Substitutions in a nanobody against a DUF4325 domain-containing protein

The target is a bacterial DUF4325 domain-containing protein: MSKIDISKDFSEYPAGRYRVDGEYSGEVFREDLLVPNLLKSDVVEIVFDGSMGYGSSFLEEAFGGLVRLGKFTKEILHQKLSLKYKEDPYLIEEVWHYIDSAKVQA

The starting nanobody, numbered sequentially along the chain: EVQLVESGGGLVQPGGSLTLSCAASGSSISNYLMAWYRQAPGKKRELVAGITPRGKPFYMDSVKGRFTISRDNAKNSVYLQMNSLRAEDTAVYYCTADNYSSAYGPGISYWGQGTLVTVSS

The two are predicted to dock like this:
Amino acid sequence: MSKIDISKDFSEYPAGRYRVDGEYSGEVFREDLLVPNLLKSDVVEIVFDGSMGYGSSFLEEAFGGLVRLGKFTKEILHQKLSLKYKEDPYLIEEVWHYIDSAKVQA
Amino acid sequence: EVQLVESGGGLVQPGGSLTLSCAASGSSISNYLMAWYRQAPGKKRELVAGITPRGKPFYMDSVKGRFTISRDNAKNSVYLQMNSLRAEDTAVYYCTADNYSSAYGPGISYWGQGTLVTVSS
Repeated sequence: MSKIDISKDFSEYPAGRYRVDGEYSGEVFREDLLVPNLLKSDVVEIVFDGSMGYGSSFLEEAFGGLVRLGKFTKEILHQKLSLKYKEDPYLIEEVWHYIDSAKVQA
Repeated sequence: EVQLVESGGGLVQPGGSLTLSCAASGSSISNYLMAWYRQAPGKKRELVAGITPRGKPFYMDSVKGRFTISRDNAKNSVYLQMNSLRAEDTAVYYCTADNYSSAYGPGISYWGQGTLVTVSS
């Protein structure tokens, strides 16, 4: 099992969608941290606590992008991701919504 | 849709001050995470400051104590007060709006066109 603590392992201020938006954007998080951990571990725990907060563009790009780009299926992600956010459990529902509603791009 | 227009950029001497404004239209910004990004020539775009719907500001370390972000939801606007400006603050500054947690949203960021700030003798 791998663990990603976003505030400690990535940024206290994750923001933006694409790599061109900045080094703490959703694309950077997905490609540089999230995907490598998902490939090497059966379960990846993600801790959202400790960061300032999350914009929807960051969350959709990081998590919805896993499905949209064809890297993982939503069924596999439900088995592999463990999402933790004590301060705001509604954010966890938002993340699963992006995963579950994403459509694979050709 | 949210449309964002930045203003207030210009030429300023080191140690000087400048206020950037971001006027929003199309929808209220009251439930949006608002932020300022900047991009200097040849550099990656970087977050400068943000402010939550409830008014909690946050800053990158390089601007803490010098920059202040604020919002005025009645005027549908966001501001960046920049004090003690340095040459390394020279960049195009962009205002952004993003849906903020706990409510389902489309996962879309809105960007303004940018306003240039030049800090030079």

All structures and binding changes here come from a computational model assessing predicted interfaces, and none is measured.

The first variant combines K56->L in CDR2 with G105->V in CDR3. Binder K56 rests against target M52, and the G105 backbone hydrogen-bonds to target Y98. With these substitutions, the binder's predicted hold loosens, so the starting design stays. No reliable pose emerges, which leaves it unclear which substitution is responsible.

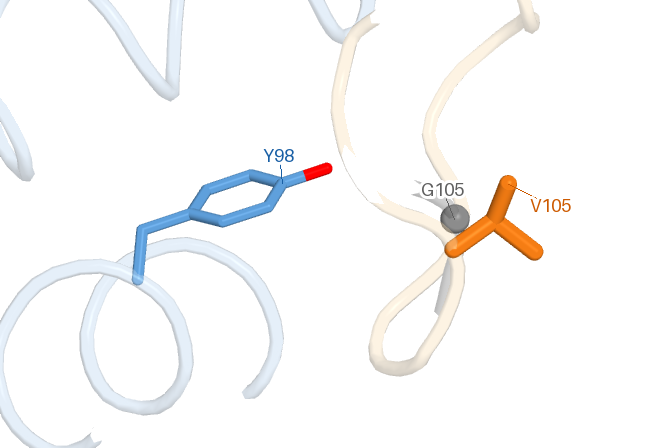
G105->V near target Y98, with the old side chain gray, the new one orange and target residues blue. In every panel, a dashed line is a polar contact in that particular model; some don't hold up in repeat predictions, and the text doesn't count them.

N99->H and G107->A change two CDR3 residues that hydrogen-bond through their backbones, to target S56 and R17 respectively. Against the starting design, predicted binding is judged far better, and both are carried forward. Those backbone bonds persist, and A107 now nestles against target S56, E60 and Y98, although binder Y104 and G105 lose their hydrogen bonds to target E93 and Y98. The added methyl group plausibly fills a small hollow, but its effect cannot be separated from the histidine's.

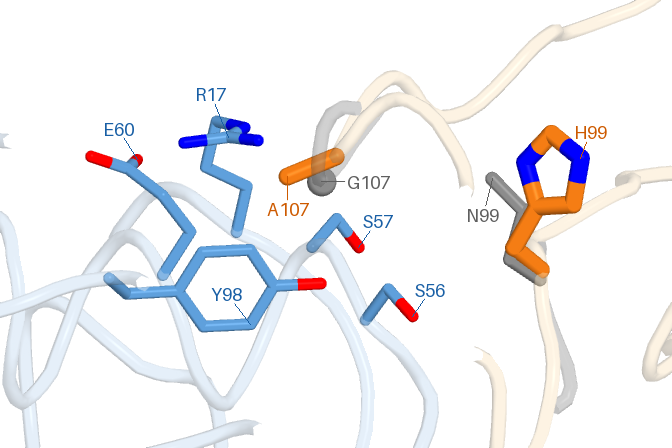
G107->A and N99->H with target R17, S56, S57, E60 and Y98.

Next come S101->T, at a CDR3 serine that grazes target E94, and A107->L, at the alanine lying against target S56, E60 and Y98. The pair seems to hurt predicted binding badly and is dropped. The model cannot place this binder with confidence. Leucine may fit poorly where alanine sits, though threonine could also contribute.

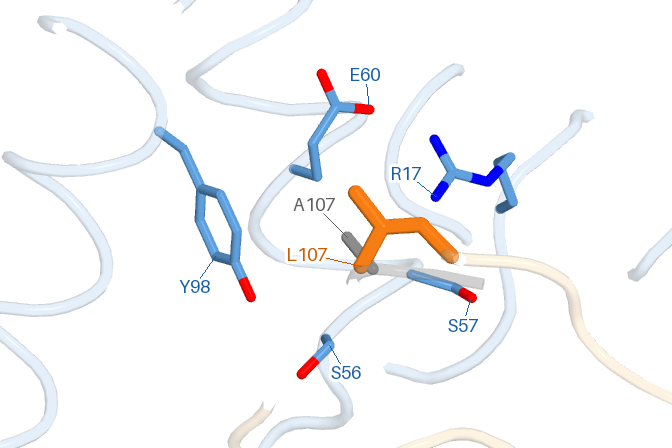
A107->L with target R17, S56, S57, E60 and Y98.

A107->S changes the same alanine, this time alongside D98->S. Binder D98, in CDR3, lies against target G55, S56 and S57, hydrogen-bonding to both serine backbones and the S57 side chain. Relative to the best design so far, this variant is expected to bind far worse, and it has no dependable pose. Those target serines begin a helix, where exposed backbone NH groups welcome a carboxylate, so removing the aspartate is a plausible cost.

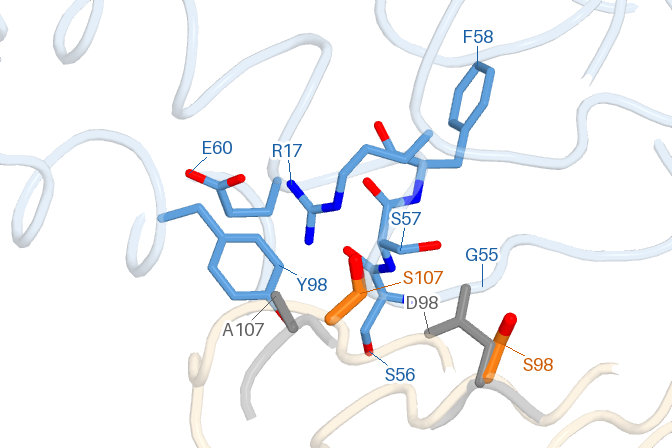
A107->S and D98->S laid onto the earlier pose, near target R17, G55, S56, S57, E60 and Y98.

K56->W and A107->Y put aromatic rings in place of a lysine that only brushes target M52 and the alanine beside target S56, E60 and Y98. For this pair, computed binding is far lower. Added bulk may be the trouble, but there is no trustworthy pose to confirm it.

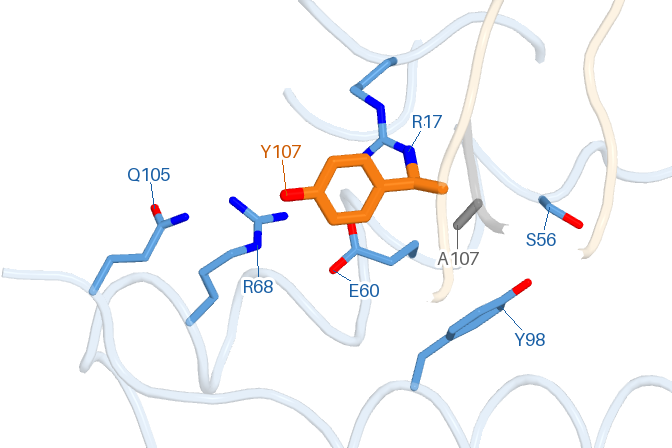
A107->Y with target R17, S56, E60 and Y98.

S101->H and S109->D replace CDR3 serines that make glancing contact with target E94 and S57, respectively. The predicted hold tightens, and both substitutions are kept. H101 hydrogen-bonds to target D88, while D109 settles against target S57 despite the nearby negative charge of target D21. Either new contact could account for the gain.

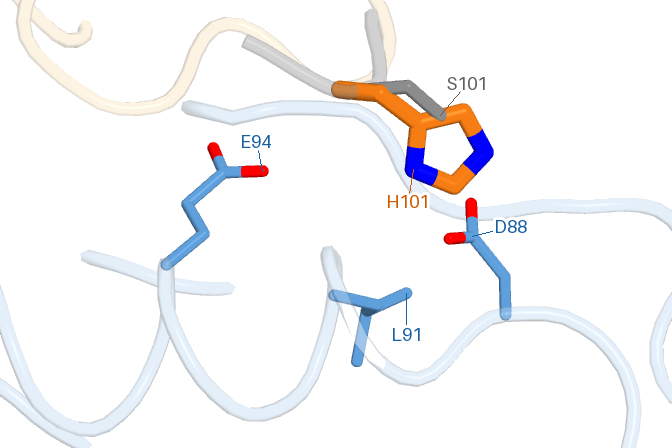
S101->H with target D88, L91 and E94.

D98->Q alone alters the aspartate that touches target G55 and hydrogen-bonds to the backbone and side chain of target S57. Compared with the best design so far, its modelled binding is judged far worse. Glutamine keeps the side-chain bond but loses the backbone bond and the packing against S57. This suggests that the start of the target helix needs a short, charged acceptor, which a longer neutral amide imitates poorly.

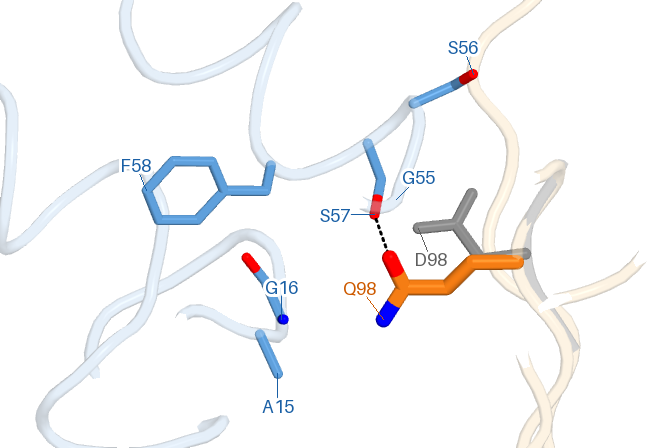
D98->Q with target G55, S56 and S57.

L33->T shortens a CDR1 leucine that only skims target Y54 and G55. The change seems to hurt in the prediction. Threonine makes no consistent target contact, and binder Y100 comes away from target Y54, although H101 gains packing against target D88. The leucine may help support CDR3 despite touching so little itself.

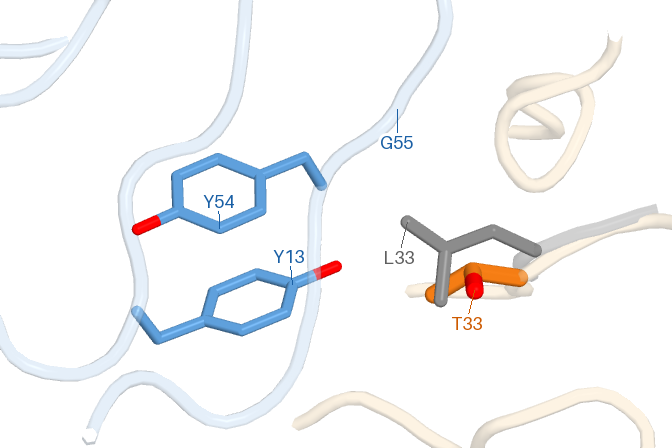
L33->T with target Y13, Y54 and G55.

G105->A changes a glycine at the edge of target Y98, and A107->E changes the alanine against target S56, E60 and Y98. Relative to the best design so far, the variant is predicted to bind worse. A105 has no lasting contact, and E107 keeps its bond to target R17 but leaves S56. Binder Y100 also loses its packing as contacts shift elsewhere. A carboxylate beside target E60 may be unfavorable.

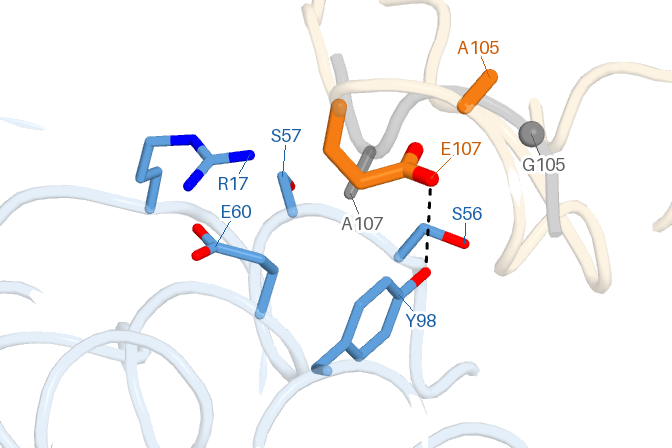
A107->E and G105->A with target R17, S56, E60 and Y98.

D98->G and Y100->D replace the aspartate bonded to target S57 and a CDR3 tyrosine lying on target G53 and Y54. For this variant, predicted binding is much lower, with no convincing pose. Glycine cannot supply the carboxylate's hydrogen bonds, and losing the ring may add to the cost.

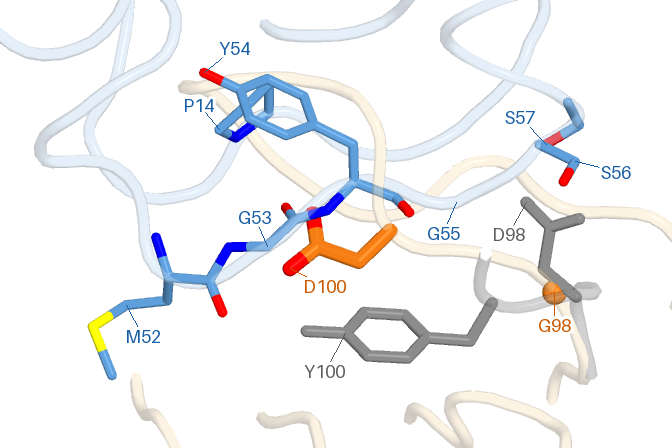
Y100->D and D98->G laid onto the earlier pose, near target G53, Y54, G55 and S57.

D109->R reverses the charge of the residue that touches target S57 close to target D21. The modelled hold loosens sharply. Arginine does form a salt bridge with D21 and touches target G16, but binder Y37 loses its hydrogen bond to the G16 backbone and binder R45 stops packing against D21. The arginine apparently competes for a site the framework already uses.

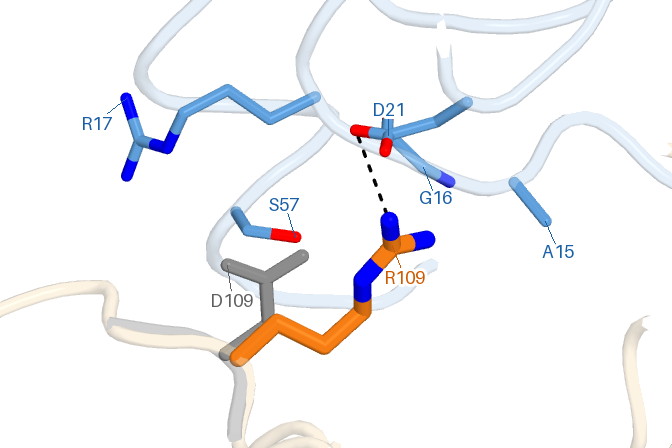
D109->R with target G16, R17, D21 and S57.

S102->R changes a CDR3 serine whose backbone hydrogen-bonds to target Y98, and D109->P changes the aspartate beside target S57 and D21. Against the best design so far, computed binding is judged worse. R102 touches target Y90, and its backbone bonds to target E94 instead. P109 still meets target S57, while binder Y100 leaves target G53. The loop may be shifting unfavorably, even with the like-charge pairing gone.

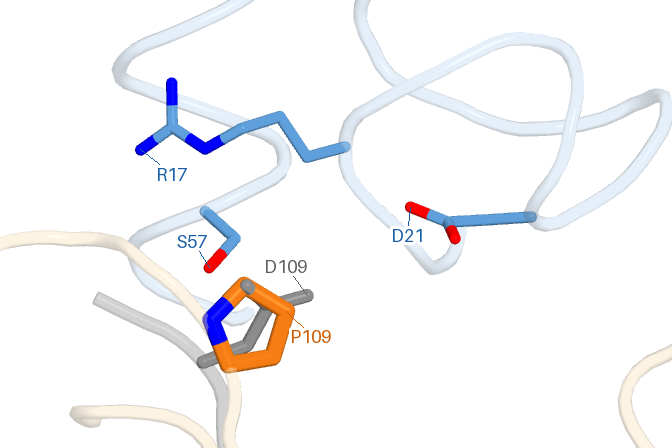
D109->P with target R17, D21 and S57.

T52->V, at a CDR2 threonine just reaching target M52, comes with D109->Y, again beside target S57 and D21. Together they seem to do little to predicted binding, and neither is kept. V52 remains marginal, Y109 lies against target G16 and S57, and H101 gains a backbone bond to target Y54. These gains may be offset by binder Y37 losing its bond to G16 and binder R45 losing its packing and salt bridge with D21.

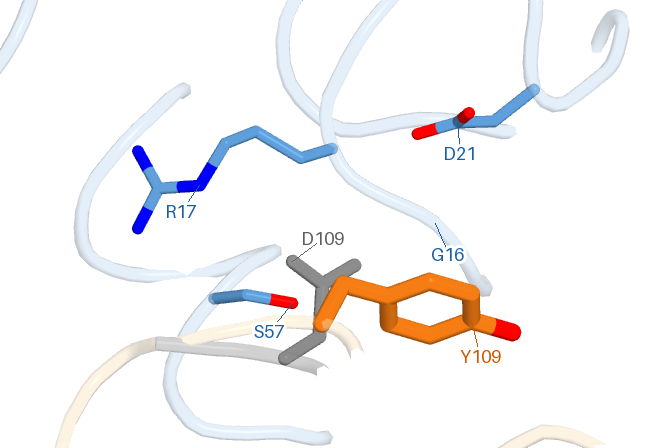
D109->Y with target G16, R17, D21 and S57.

S102->D and D109->N move a negative charge from beside target S57 and D21 to the position whose backbone bonds to target Y98. By the model, this probably binds worse than the best design so far. N109 still touches S57, but D102 loses the Y98 bond and sits near target D88, where repulsion is a likely penalty.

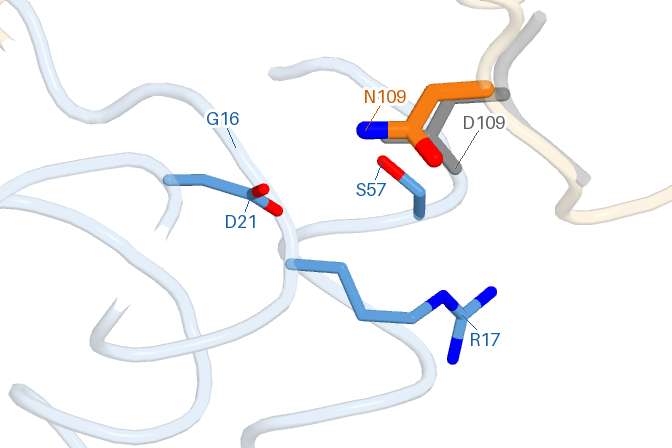
D109->N with target G16, R17, D21 and S57.

K56->I replaces a lysine that now has no stable target contact, and H101->S replaces the histidine bonded to target D88. For this pair, predicted binding is lower. Isoleucine only grazes target M52, and serine also hydrogen-bonds to D88, so the contacts do not explain the drop.

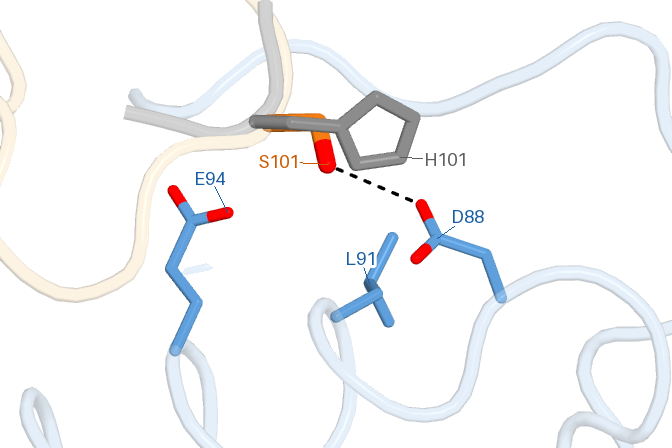
H101->S with target D88, L91 and E94.

D98->A and H101->N change the binder's hydrogen-bond partners for target S57 and D88. With both, the computed hold loosens greatly. A98 scarcely reaches target G55, and N101 only brushes target S56 and E94. Binder D109 picks up a hydrogen bond to S57, apparently too little to replace the lost ones.

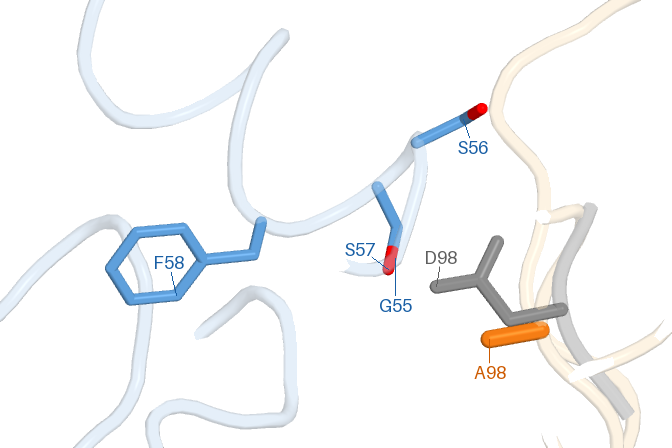
D98->A with target G55, S56, S57 and F58.

D98->L and D109->H replace both binder aspartates that touch target S57. Against the best design so far, predicted binding is judged far worse, and the pose is uncertain. Leucine resembles aspartate in shape, but its side chain accepts no hydrogen bonds, a likely cost given the other substitutions at 98.

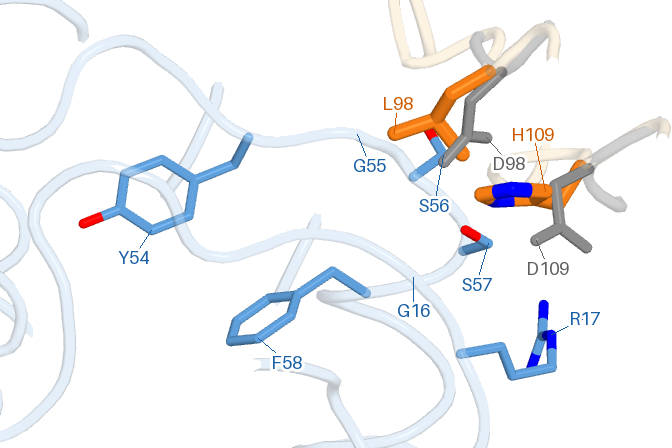
D98->L and D109->H laid onto the earlier pose, near target G16, R17, G55, S56 and S57.

Y104->S removes a CDR3 ring resting on target H97, while A107->Y adds one at the alanine facing target S56, E60 and Y98. The combination seems to hurt modelled binding. S104 makes no persistent contact. Y107 keeps the backbone bond to target R17 and touches S56, but loses E60 and Y98. Tyrosine can apparently be accommodated here, though less snugly, and the lost H97 contact may matter too.

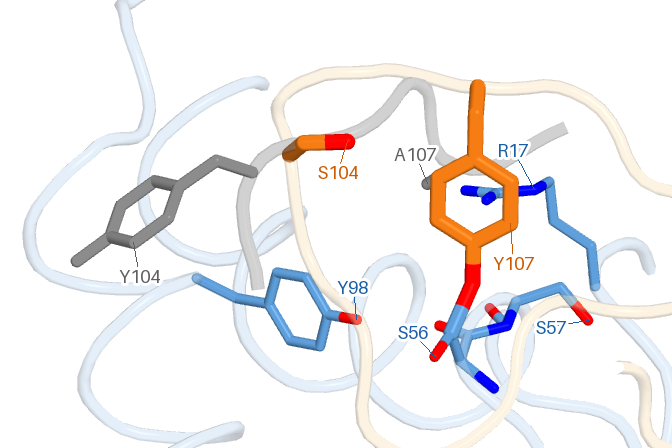
A107->Y and Y104->S near target R17, S56, S57 and Y98, with the old binder laid onto the new pose.

H99->G removes the side chain from a residue that hydrogen-bonds to target S56 through its backbone. Relative to the best design so far, it is predicted to bind better, and it is kept. The S56 bonds remain. Binder L33 and F58 now touch target G53 and binder K64 hydrogen-bonds to target Y13, while Y100 leaves target G53 and Y54. Glycine may let the loop relax so that neighboring parts of the nanobody sit closer.

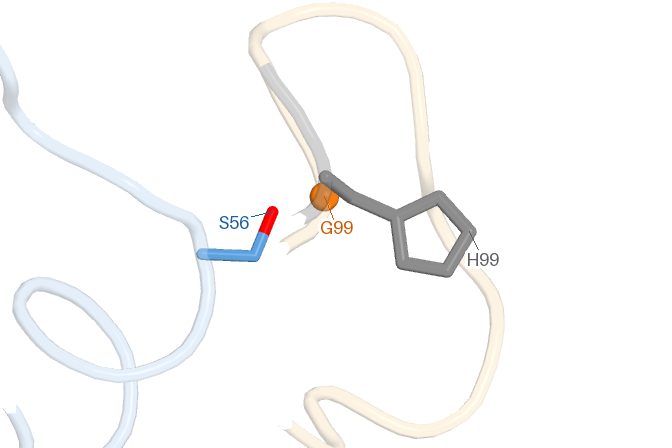
H99->G with target S56.

The best design overall carries N99->G, S101->H, G107->A and S109->D, has a confidently modelled interface, and is predicted to bind far better than the start: EVQLVESGGGLVQPGGSLTLSCAASGSSISNYLMAWYRQAPGKKRELVAGITPRGKPFYMDSVKGRFTISRDNAKNSVYLQMNSLRAEDTAVYYCTADGYHSAYGPAIDYWGQGTLVTVSS

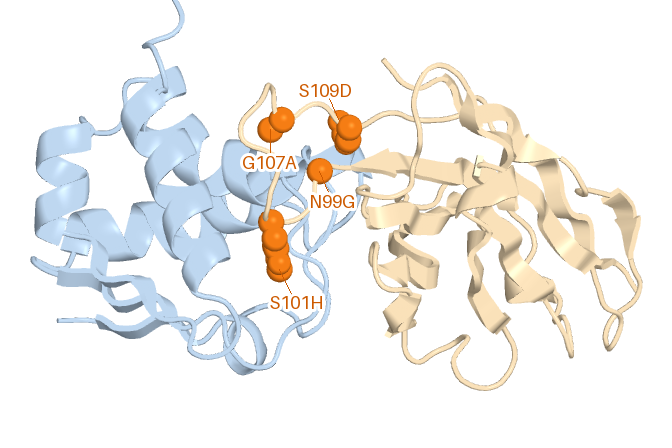
The final complex, with the target pale blue, the binder pale orange and side chains that differ from the start as orange spheres.

The predictions favor a binder whose CDR3 grips the start of the target helix at S56 and S57. That means aspartate at binder position 98, since every variant replacing it fares far worse. Position 99 bonds through its backbone and does better with glycine than histidine. Alanine suits 107, against target S56, E60 and Y98; larger or polar residues there all lose, though always alongside another substitution. Binder H101 facing target D88 and binder D109 against target S57 are favored as a pair, with tyrosine at 109 roughly equivalent when accompanied by T52->V.

Around that core, the predictions favor keeping binder L33, the ring of binder Y104 on target H97, and the framework contacts of Y37 with target G16 and of R45 with target D21. They argue against arginine at 109, which displaces framework contacts, and more tentatively against acidic residues at binder 102 and 107, near target D88 and E60.